# Reading a nanobody interface with a DUF7683 protein

Our target is a DUF7683 domain-containing protein from Bacteroidota, possibly just one domain of it. The site is a stretch of beta strands and neighbouring loops, where acidic side chains lie among aromatic and other nonpolar ones.

Here is the target: METEVQRLISWFDKETDSLISEYNIEVLISLDELKTIFDPYPDDPLMYMVYDISPEIGVSLNKYFPFSFDFEKYSYQLDCFTAGT

And here is the starting nanobody: QVQLVETGGGLVQTGGSLRLSCKASGRTRIIKTVGWFRQAPGKERDFVAKIILRYGSTTYADSVKGRFTISRDNASNMVYLLMNNLKPEDTAVYYCAAKDHILFDGLRPEYYNYWGQGTQVTVSS

The predicted pose of the binder on its target:
Amino acid sequence: METEVQRLISWFDKETDSLISEYNIEVLISLDELKTIFDPYPDDPLMYMVYDISPEIGVSLNKYFPFSFDFEKYSYQLDCFTAGT
Amino acid sequence: QVQLVETGGGLVQTGGSLRLSCKASGRTRIIKTVGWFRQAPGKERDFVAKIILRYGSTTYADSVKGRFTISRDNASNMVYLLMNNLKPEDTAVYYCAAKDHILFDGLRPEYYNYWGQGTQVTVSS
């Protein structure tokens, strides 16, 4: 039985490592599209782990949806959470 | 990389209380679940409690329900285990562990990626 998930961008203050905010991208980009951008580990085919978002990955994501990155101030990652849990 | 350090272990009499602390450092933003496990001499590591950091939801082993409370302070990257009404059978090395993924229920030690060094808890009769 596959787990229903929600995928989002999370970003953190580079100085304090505190969570700043989250942006749910589940309806904006598919798992197959994410796989082409992130090149997931072989043992994580459903991308359930956390993946860092580099500036290059940020450019690729912007092809699918607008998002204002500030890599000088923030660290960004792709997160995955179970729906309703 | 994530580092975990436990503190708060010690010697306590039956019926007493201790609060264990787990300080996380490093890439703490990847942590999804924190769990406490314990290992008595000659035994495997057994599940004690876990907390899912996003929701604050908690799960306890049956043997500790009603006596132990797991909690968190997100601002300080701390997770706590408050142990009340301690019994001699609670004597063990207690380990803090962290999971960076959503797979499985987190009740088994093999699902956790990062481990602390352990802190001894000894409950005297």

Every structure and every shift in binding we discuss is a computed prediction, unconfirmed by experiment. Numbering runs sequentially along each chain, following no antibody scheme.

At the start, all three binding loops take part. In CDR1, R27 and R29 pair with target D52, and K32 with target D79. In CDR2, R54 pairs with target E22. In CDR3, I102 and L103 rest against target Y48. Each trial edits the best binder so far, which we call the parent, and is compared with it.

## The CDR1 and CDR2 contacts

Trial 1 makes three edits: I to V at position 30, R to L at position 54 and Y to L at position 55. Predicted affinity falls. In the parent, I30 rests on target V50, R54 forms a salt bridge with target E22, and Y55 hydrogen-bonds to the target backbone at T82 and T85. Leucine can supply neither polar interaction, a plausible cost, though the variant cannot be placed reliably.

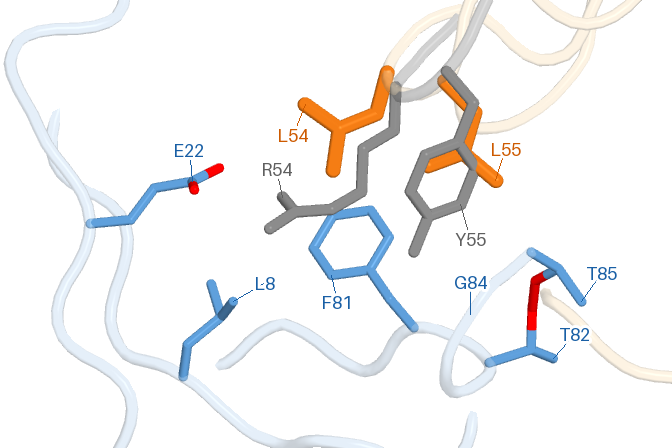
R to L at position 54 and Y to L at position 55, overlaid on the parent's pose, with old side chains gray, new ones orange and target residues, including E22, F81 and T82, blue. Throughout, dashed lines are the polar contacts of just the one model drawn; the description keeps to bonds found in a majority of the models.

Trial 2, with G to N at position 26 and K to L at position 32, underperforms in silico. The parent's G26 only grazes target D17, but its K32 pairs with target D79 and hydrogen-bonds to the backbone of target C80. No dependable pose emerges, so we can only suspect the missing amine.

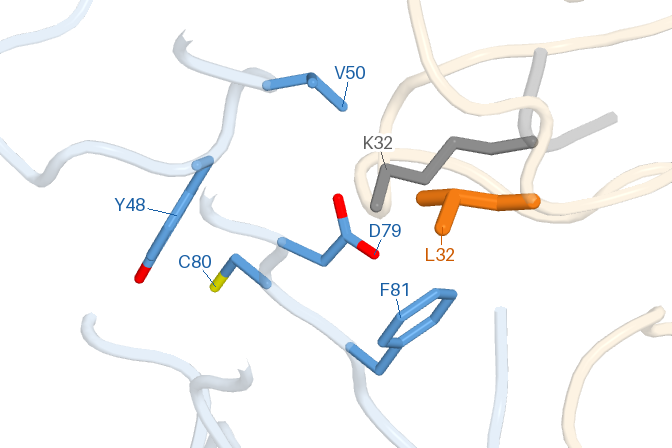
K to L at position 32, near target D79, C80 and F81.

Trial 3 combines R to N at position 27, K to M at position 32 and I to W at position 102. It is less likely to bind, by the model. The charges that paired with target D52 and D79 are removed, and a bulky ring replaces the isoleucine lying against target Y48 and C80 through T82. Any of these could matter, and the new arrangement is uncertain.

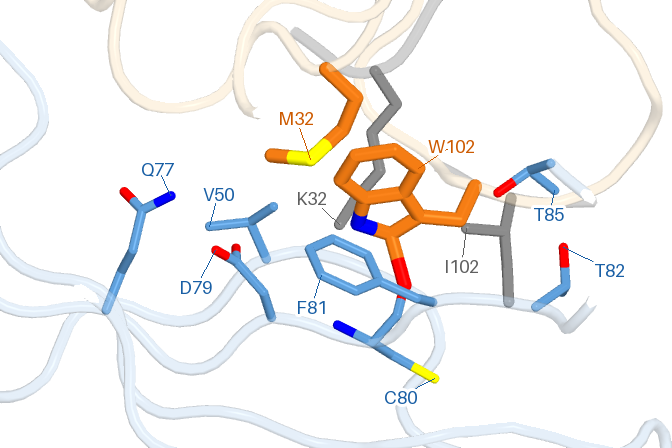
I to W at position 102 and K to M at position 32, near target D79, C80 and F81.

In trial 4 we have T to S at position 28 and Y to W at position 55, and predicted affinity is essentially unchanged. Serine gives up threonine's hydrogen bond to target D17. Tryptophan loses the bond to target T82's backbone, keeps the one to T85, and adds packing on F81 and G84. Either these exchanges balance or they matter little. The parent stays.

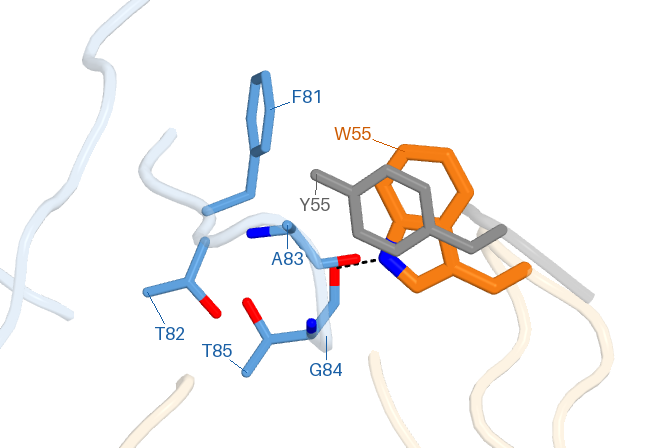
Y to W at position 55, beside target F81, G84 and T85.

## CDR3 and the surface around target Y48

With R to Y at position 27 and I to F at position 102, trial 5 underperforms in silico. Tyrosine cannot reproduce the salt bridge to target D52, and phenylalanine may be too large for the spot beside target Y48 and C80. Without a trustworthy pose, both remain guesses.

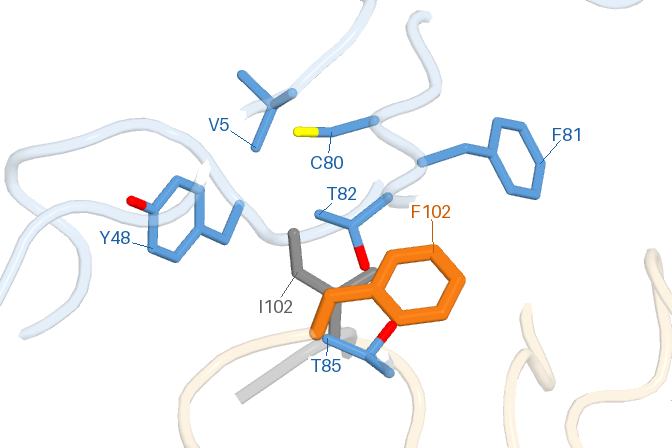
I to F at position 102, near target Y48, C80 and F81.

Trial 6 brings T to V at position 28, I to K at position 102 and L to M at position 103. Binding is less likely, by the model. Valine lacks the hydroxyl that reached target D17, while the CDR3 edits alter the packing on target Y48. A charge may suit that largely nonpolar patch poorly, but the variant's contacts are unresolved.

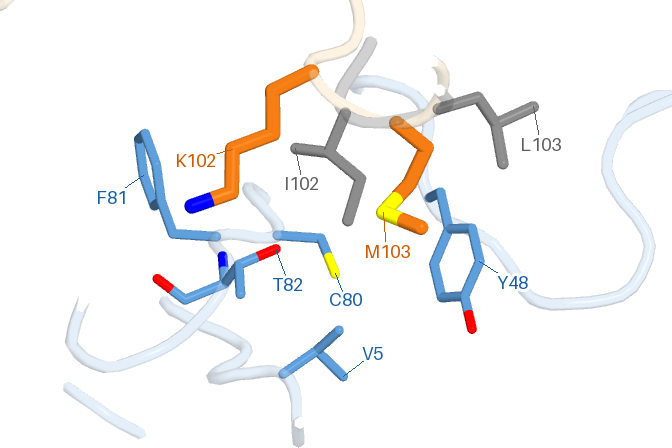
I to K at position 102 and L to M at position 103, near target V5, Y48 and C80.

Trial 7 pairs H to R at position 101 with I to V at position 102. Predicted affinity rises sharply. Histidine only brushes target Y48 and M49; arginine packs on both and reaches target D43, making a salt bridge and a hydrogen bond to its backbone. Valine still packs on target Y48 and C80, and its own backbone now bonds to that of Y48.

Perhaps the smaller side chain lets the loop settle closer while the longer one finds a charged partner, though we cannot divide the credit. Elsewhere, binder D100 meets target M49, binder L103 meets target V5, and binder R29 moves a hydrogen bond from target Q77 to S75. Both edits carry forward.

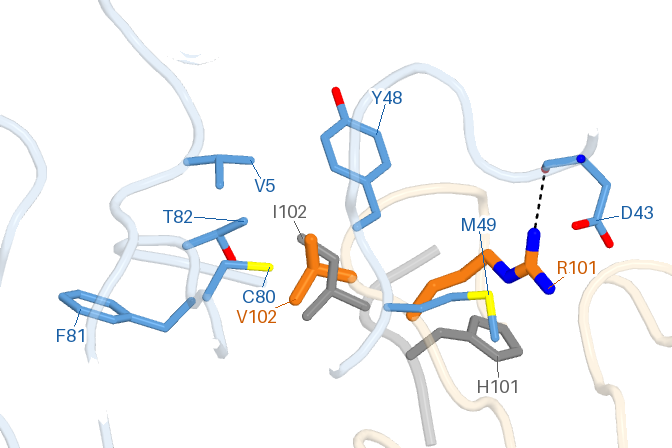
I to V at position 102 and H to R at position 101, with target D43, Y48, M49 and C80.

Trial 8, L to G at position 103 and Y to E at position 111, outperforms this new parent in silico. Leucine's packing on target V5, Y48 and T82 disappears, as does that of binder F104 on target Y48. Position 111, also in CDR3, holds no lasting contact before or after. The contacts do not explain the gain, but both edits are kept.

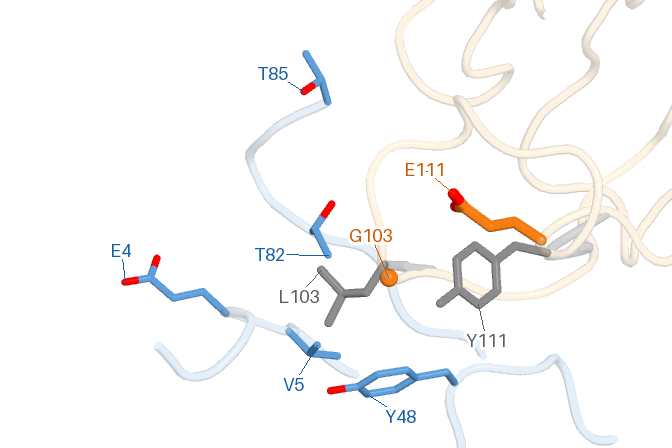
L to G at position 103 and Y to E at position 111, with target V5, Y48 and T82.

Trial 9 makes R to N at position 54, D to E at position 100 and V to I at position 102. It is far less likely to bind, by the model, and has no convincing pose. The edits remove the charge facing target E22, lengthen the side chain on target M49, and restore the bulkier residue beside target Y48. Each could contribute.

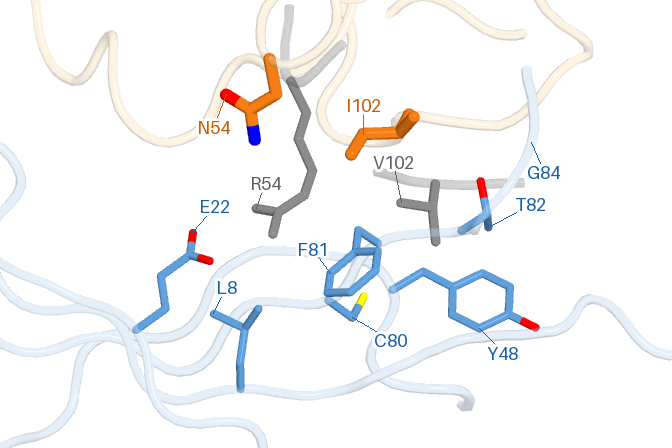
V to I at position 102 and R to N at position 54, overlaid on the parent's pose near target E22, Y48 and F81.

In trial 10, the edits are K to L at position 32, Y to F at position 55 and R to K at position 101. Predicted affinity falls steeply. Binder L32 and F55 both pack on target F81, replacing polar links to D79, C80 and T82. Binder K101 keeps its packing and its bond to target D43's backbone, but loses the salt bridge. New contacts from binder R29 and R54 apparently cannot compensate.

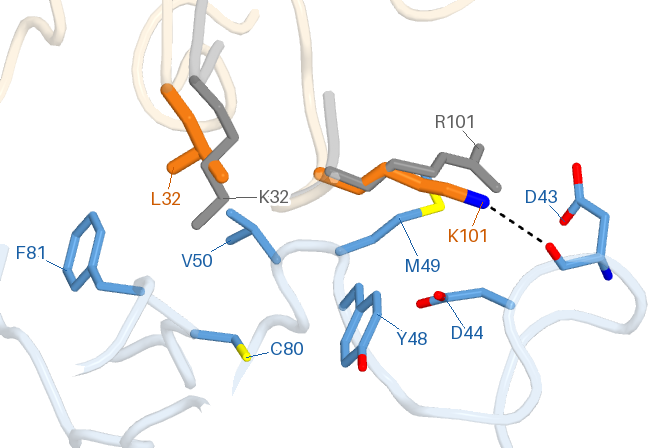
R to K at position 101 and K to L at position 32, with target D43, M49 and F81.

Trial 11 takes R to Y at position 54 with V to L at position 102, and underperforms badly in silico. Tyrosine might still lie on target F81, but offers no charge to target E22. Leucine may crowd the backbone pairing with target Y48. We have no reliable structure to check either idea.

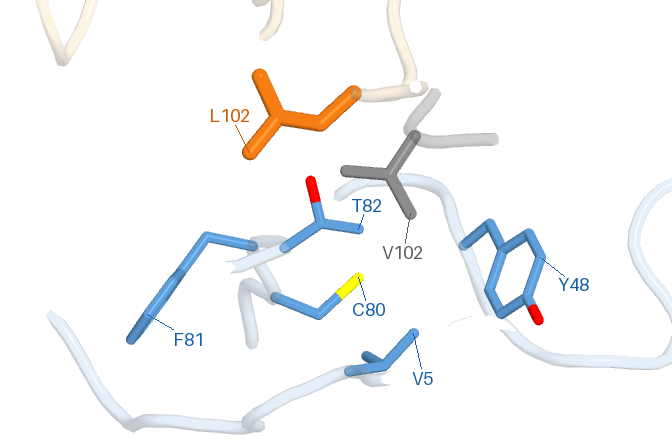
V to L at position 102, overlaid on the parent's pose near target Y48, C80 and T82.

For trial 12, R to K at position 101 and F to H at position 104, predicted affinity falls. Histidine merely skims target T3, where phenylalanine had no stable contact. Lysine adds packing on target D44 but again misses the salt bridge to D43. This suggests that arginine's reach and broad charged tip matter beyond charge alone.

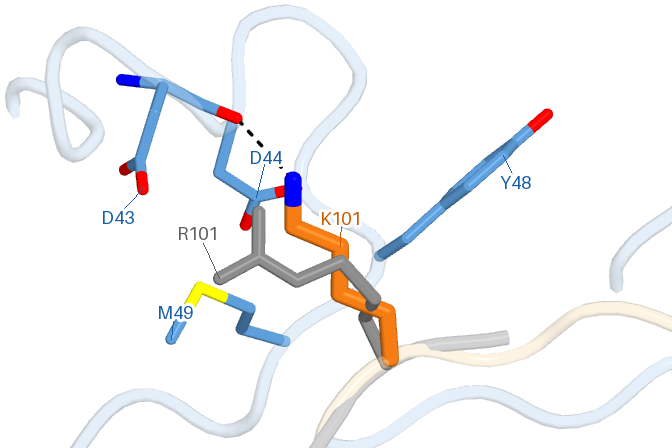
R to K at position 101, beside target D43, D44, Y48 and M49.

## The strands around target F81 and the flanking loops

Trial 13 introduces I to L at position 52, Y to R at position 55 and N to D at position 113. It is more likely to bind, by the model. Position 55 trades its bond to target T82's backbone for packing on F81. Binder L52 loses a faint touch on target T85, and position 113 in CDR3 remains without steady contact.

Meanwhile, binder R29 gains a backbone hydrogen bond with target Q77, binder K32 packs on target M49, and binder R54 bonds to target S10. The benefit may come from this wider adjustment. All three edits enter the parent.

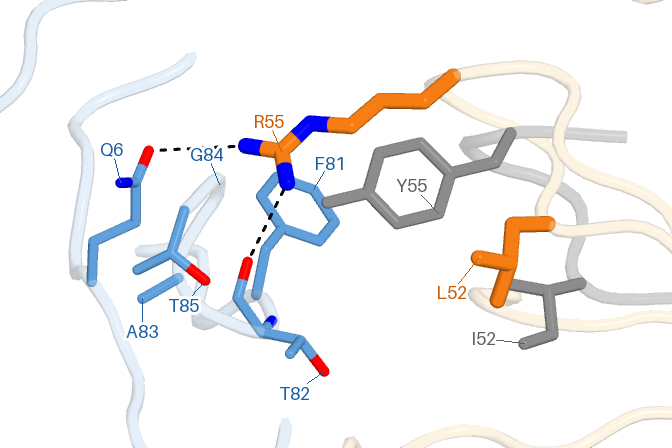
Y to R at position 55 and I to L at position 52, near target F81, T82 and T85.

Trial 14, R to Q at position 29 and G to N at position 103, underperforms in silico. Glutamine preserves the contacts with target F12 and Q77, but the parent's salt bridge to target D17 becomes a hydrogen bond. Asparagine hardly reaches target T82, and binder K32 leaves target M49. The lost charge is a reasonable suspect.

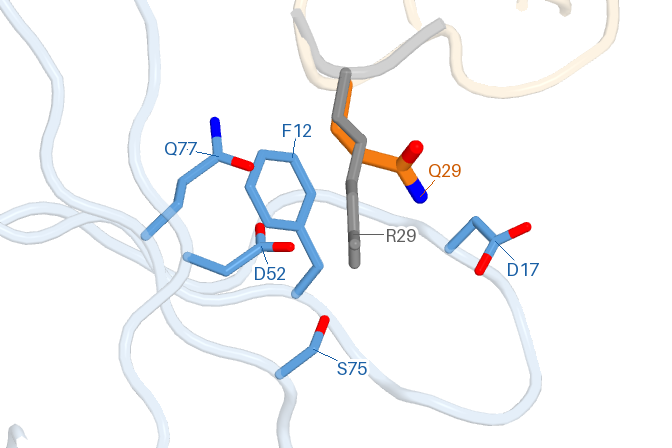
R to Q at position 29, with target F12, D17 and Q77.

Trial 15 makes R to N at position 54 and R to I at position 101, and predicted affinity falls a long way. The parent's R54 now bridges target E22 and D79, bonds to S10 and lies on L19 and F81, while its R101 pairs with target D43. Neutralizing both probably removes anchors from separate parts of the site, although the pose is undetermined.

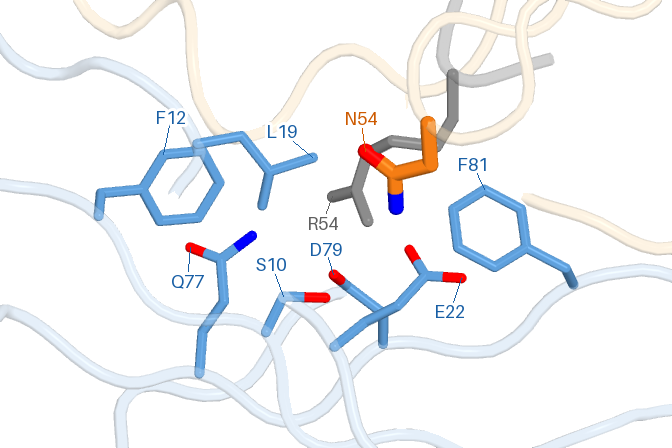
R to N at position 54, near target S10, E22, D79 and F81.

In trial 16 we have K to I at position 32, R to Y at position 54 and R to F at position 55. Binding becomes much less likely, by the model, and no pose is credible. These side chains might suit target F81, but they would presumably leave target E22 and D79 without charged partners.

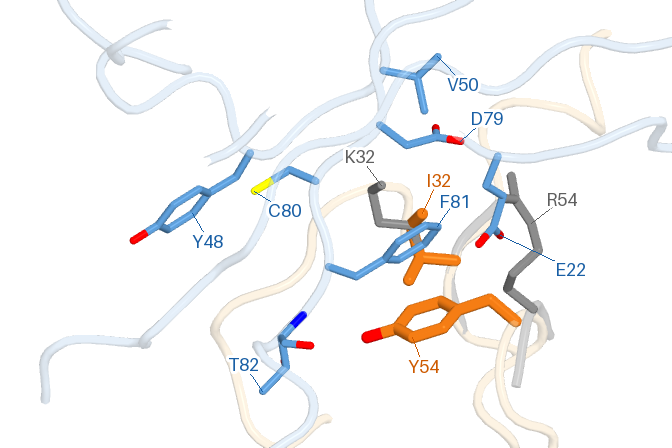
R to Y at position 54 and K to I at position 32, overlaid on the parent's pose near target E22, D79 and F81.

Trial 17 combines R to S at position 54 with V to M at position 102, and greatly underperforms in silico. Methionine retains valine's packing and backbone bond to target Y48, even adding target V5. Serine keeps none of arginine's contacts, and binder R29 and K32 lose links to target Q77 and M49, respectively. That points toward position 54, without clearing the methionine.

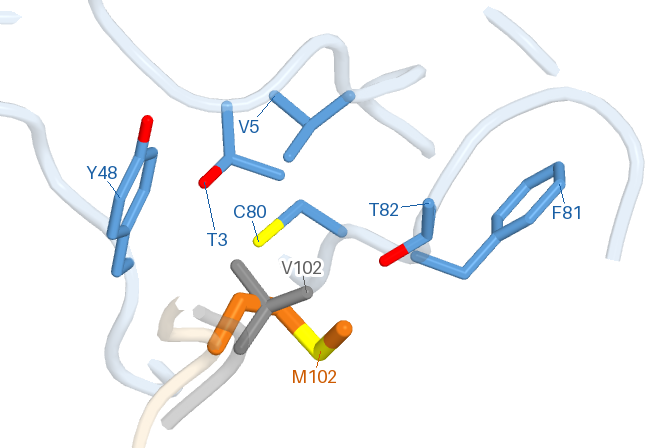
V to M at position 102, with target V5, Y48 and C80.

With T to I at position 28 and R to K at position 101 in trial 18, predicted affinity falls sharply. Neither residue at position 28 engages the target steadily. Lysine once more reaches target D43's backbone without a salt bridge, and binder R29, K32 and R54 shed contacts with target Q77, M49 and S10, respectively. Arginine may help seat the whole interface, though the other edit could contribute.

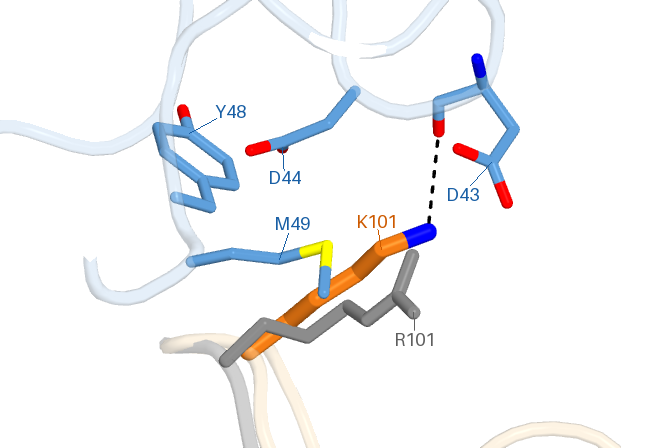
R to K at position 101, near target D43, D44, Y48 and M49.

## The whole interface

The best design comes from trial 13 and includes the edits of trials 7 and 8. It far outperforms the start in silico, and its interface is predicted with confidence.

Its sequence is: QVQLVETGGGLVQTGGSLRLSCKASGRTRIIKTVGWFRQAPGKERDFVAKILLRRGSTTYADSVKGRFTISRDNASNMVYLLMNNLKPEDTAVYYCAAKDRVGFDGLRPEEYDYWGQGTQVTVSS

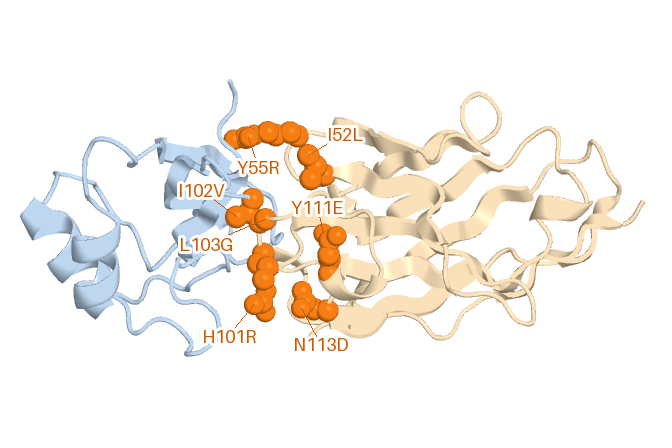
The final complex, with the target pale blue, the binder pale orange and side chains that differ from the start as orange spheres.

So what does this target want? Since edits always come in groups, our answer is an inference. The predictions favor positive binder side chains facing the target's acids: R27 at D52, R29 at D17, K32 at D79, R54 at E22 and D79, and R101 at D43. Most also pack on nonpolar neighbours, so a long side chain with a charged tip does double duty.

They also favor a compact valine at binder position 102, lying against target Y48 and C80 with its backbone bonded to Y48. Binder I30 covers target V50, and binder R55 covers target F81, although position 55 appears more tolerant. Position 103 seems to need no side chain.

What the predictions discourage is neutralizing those charges, substituting lysine at position 101, or enlarging position 102. Extra nonpolar packing does not appear to repay a lost salt bridge on this surface.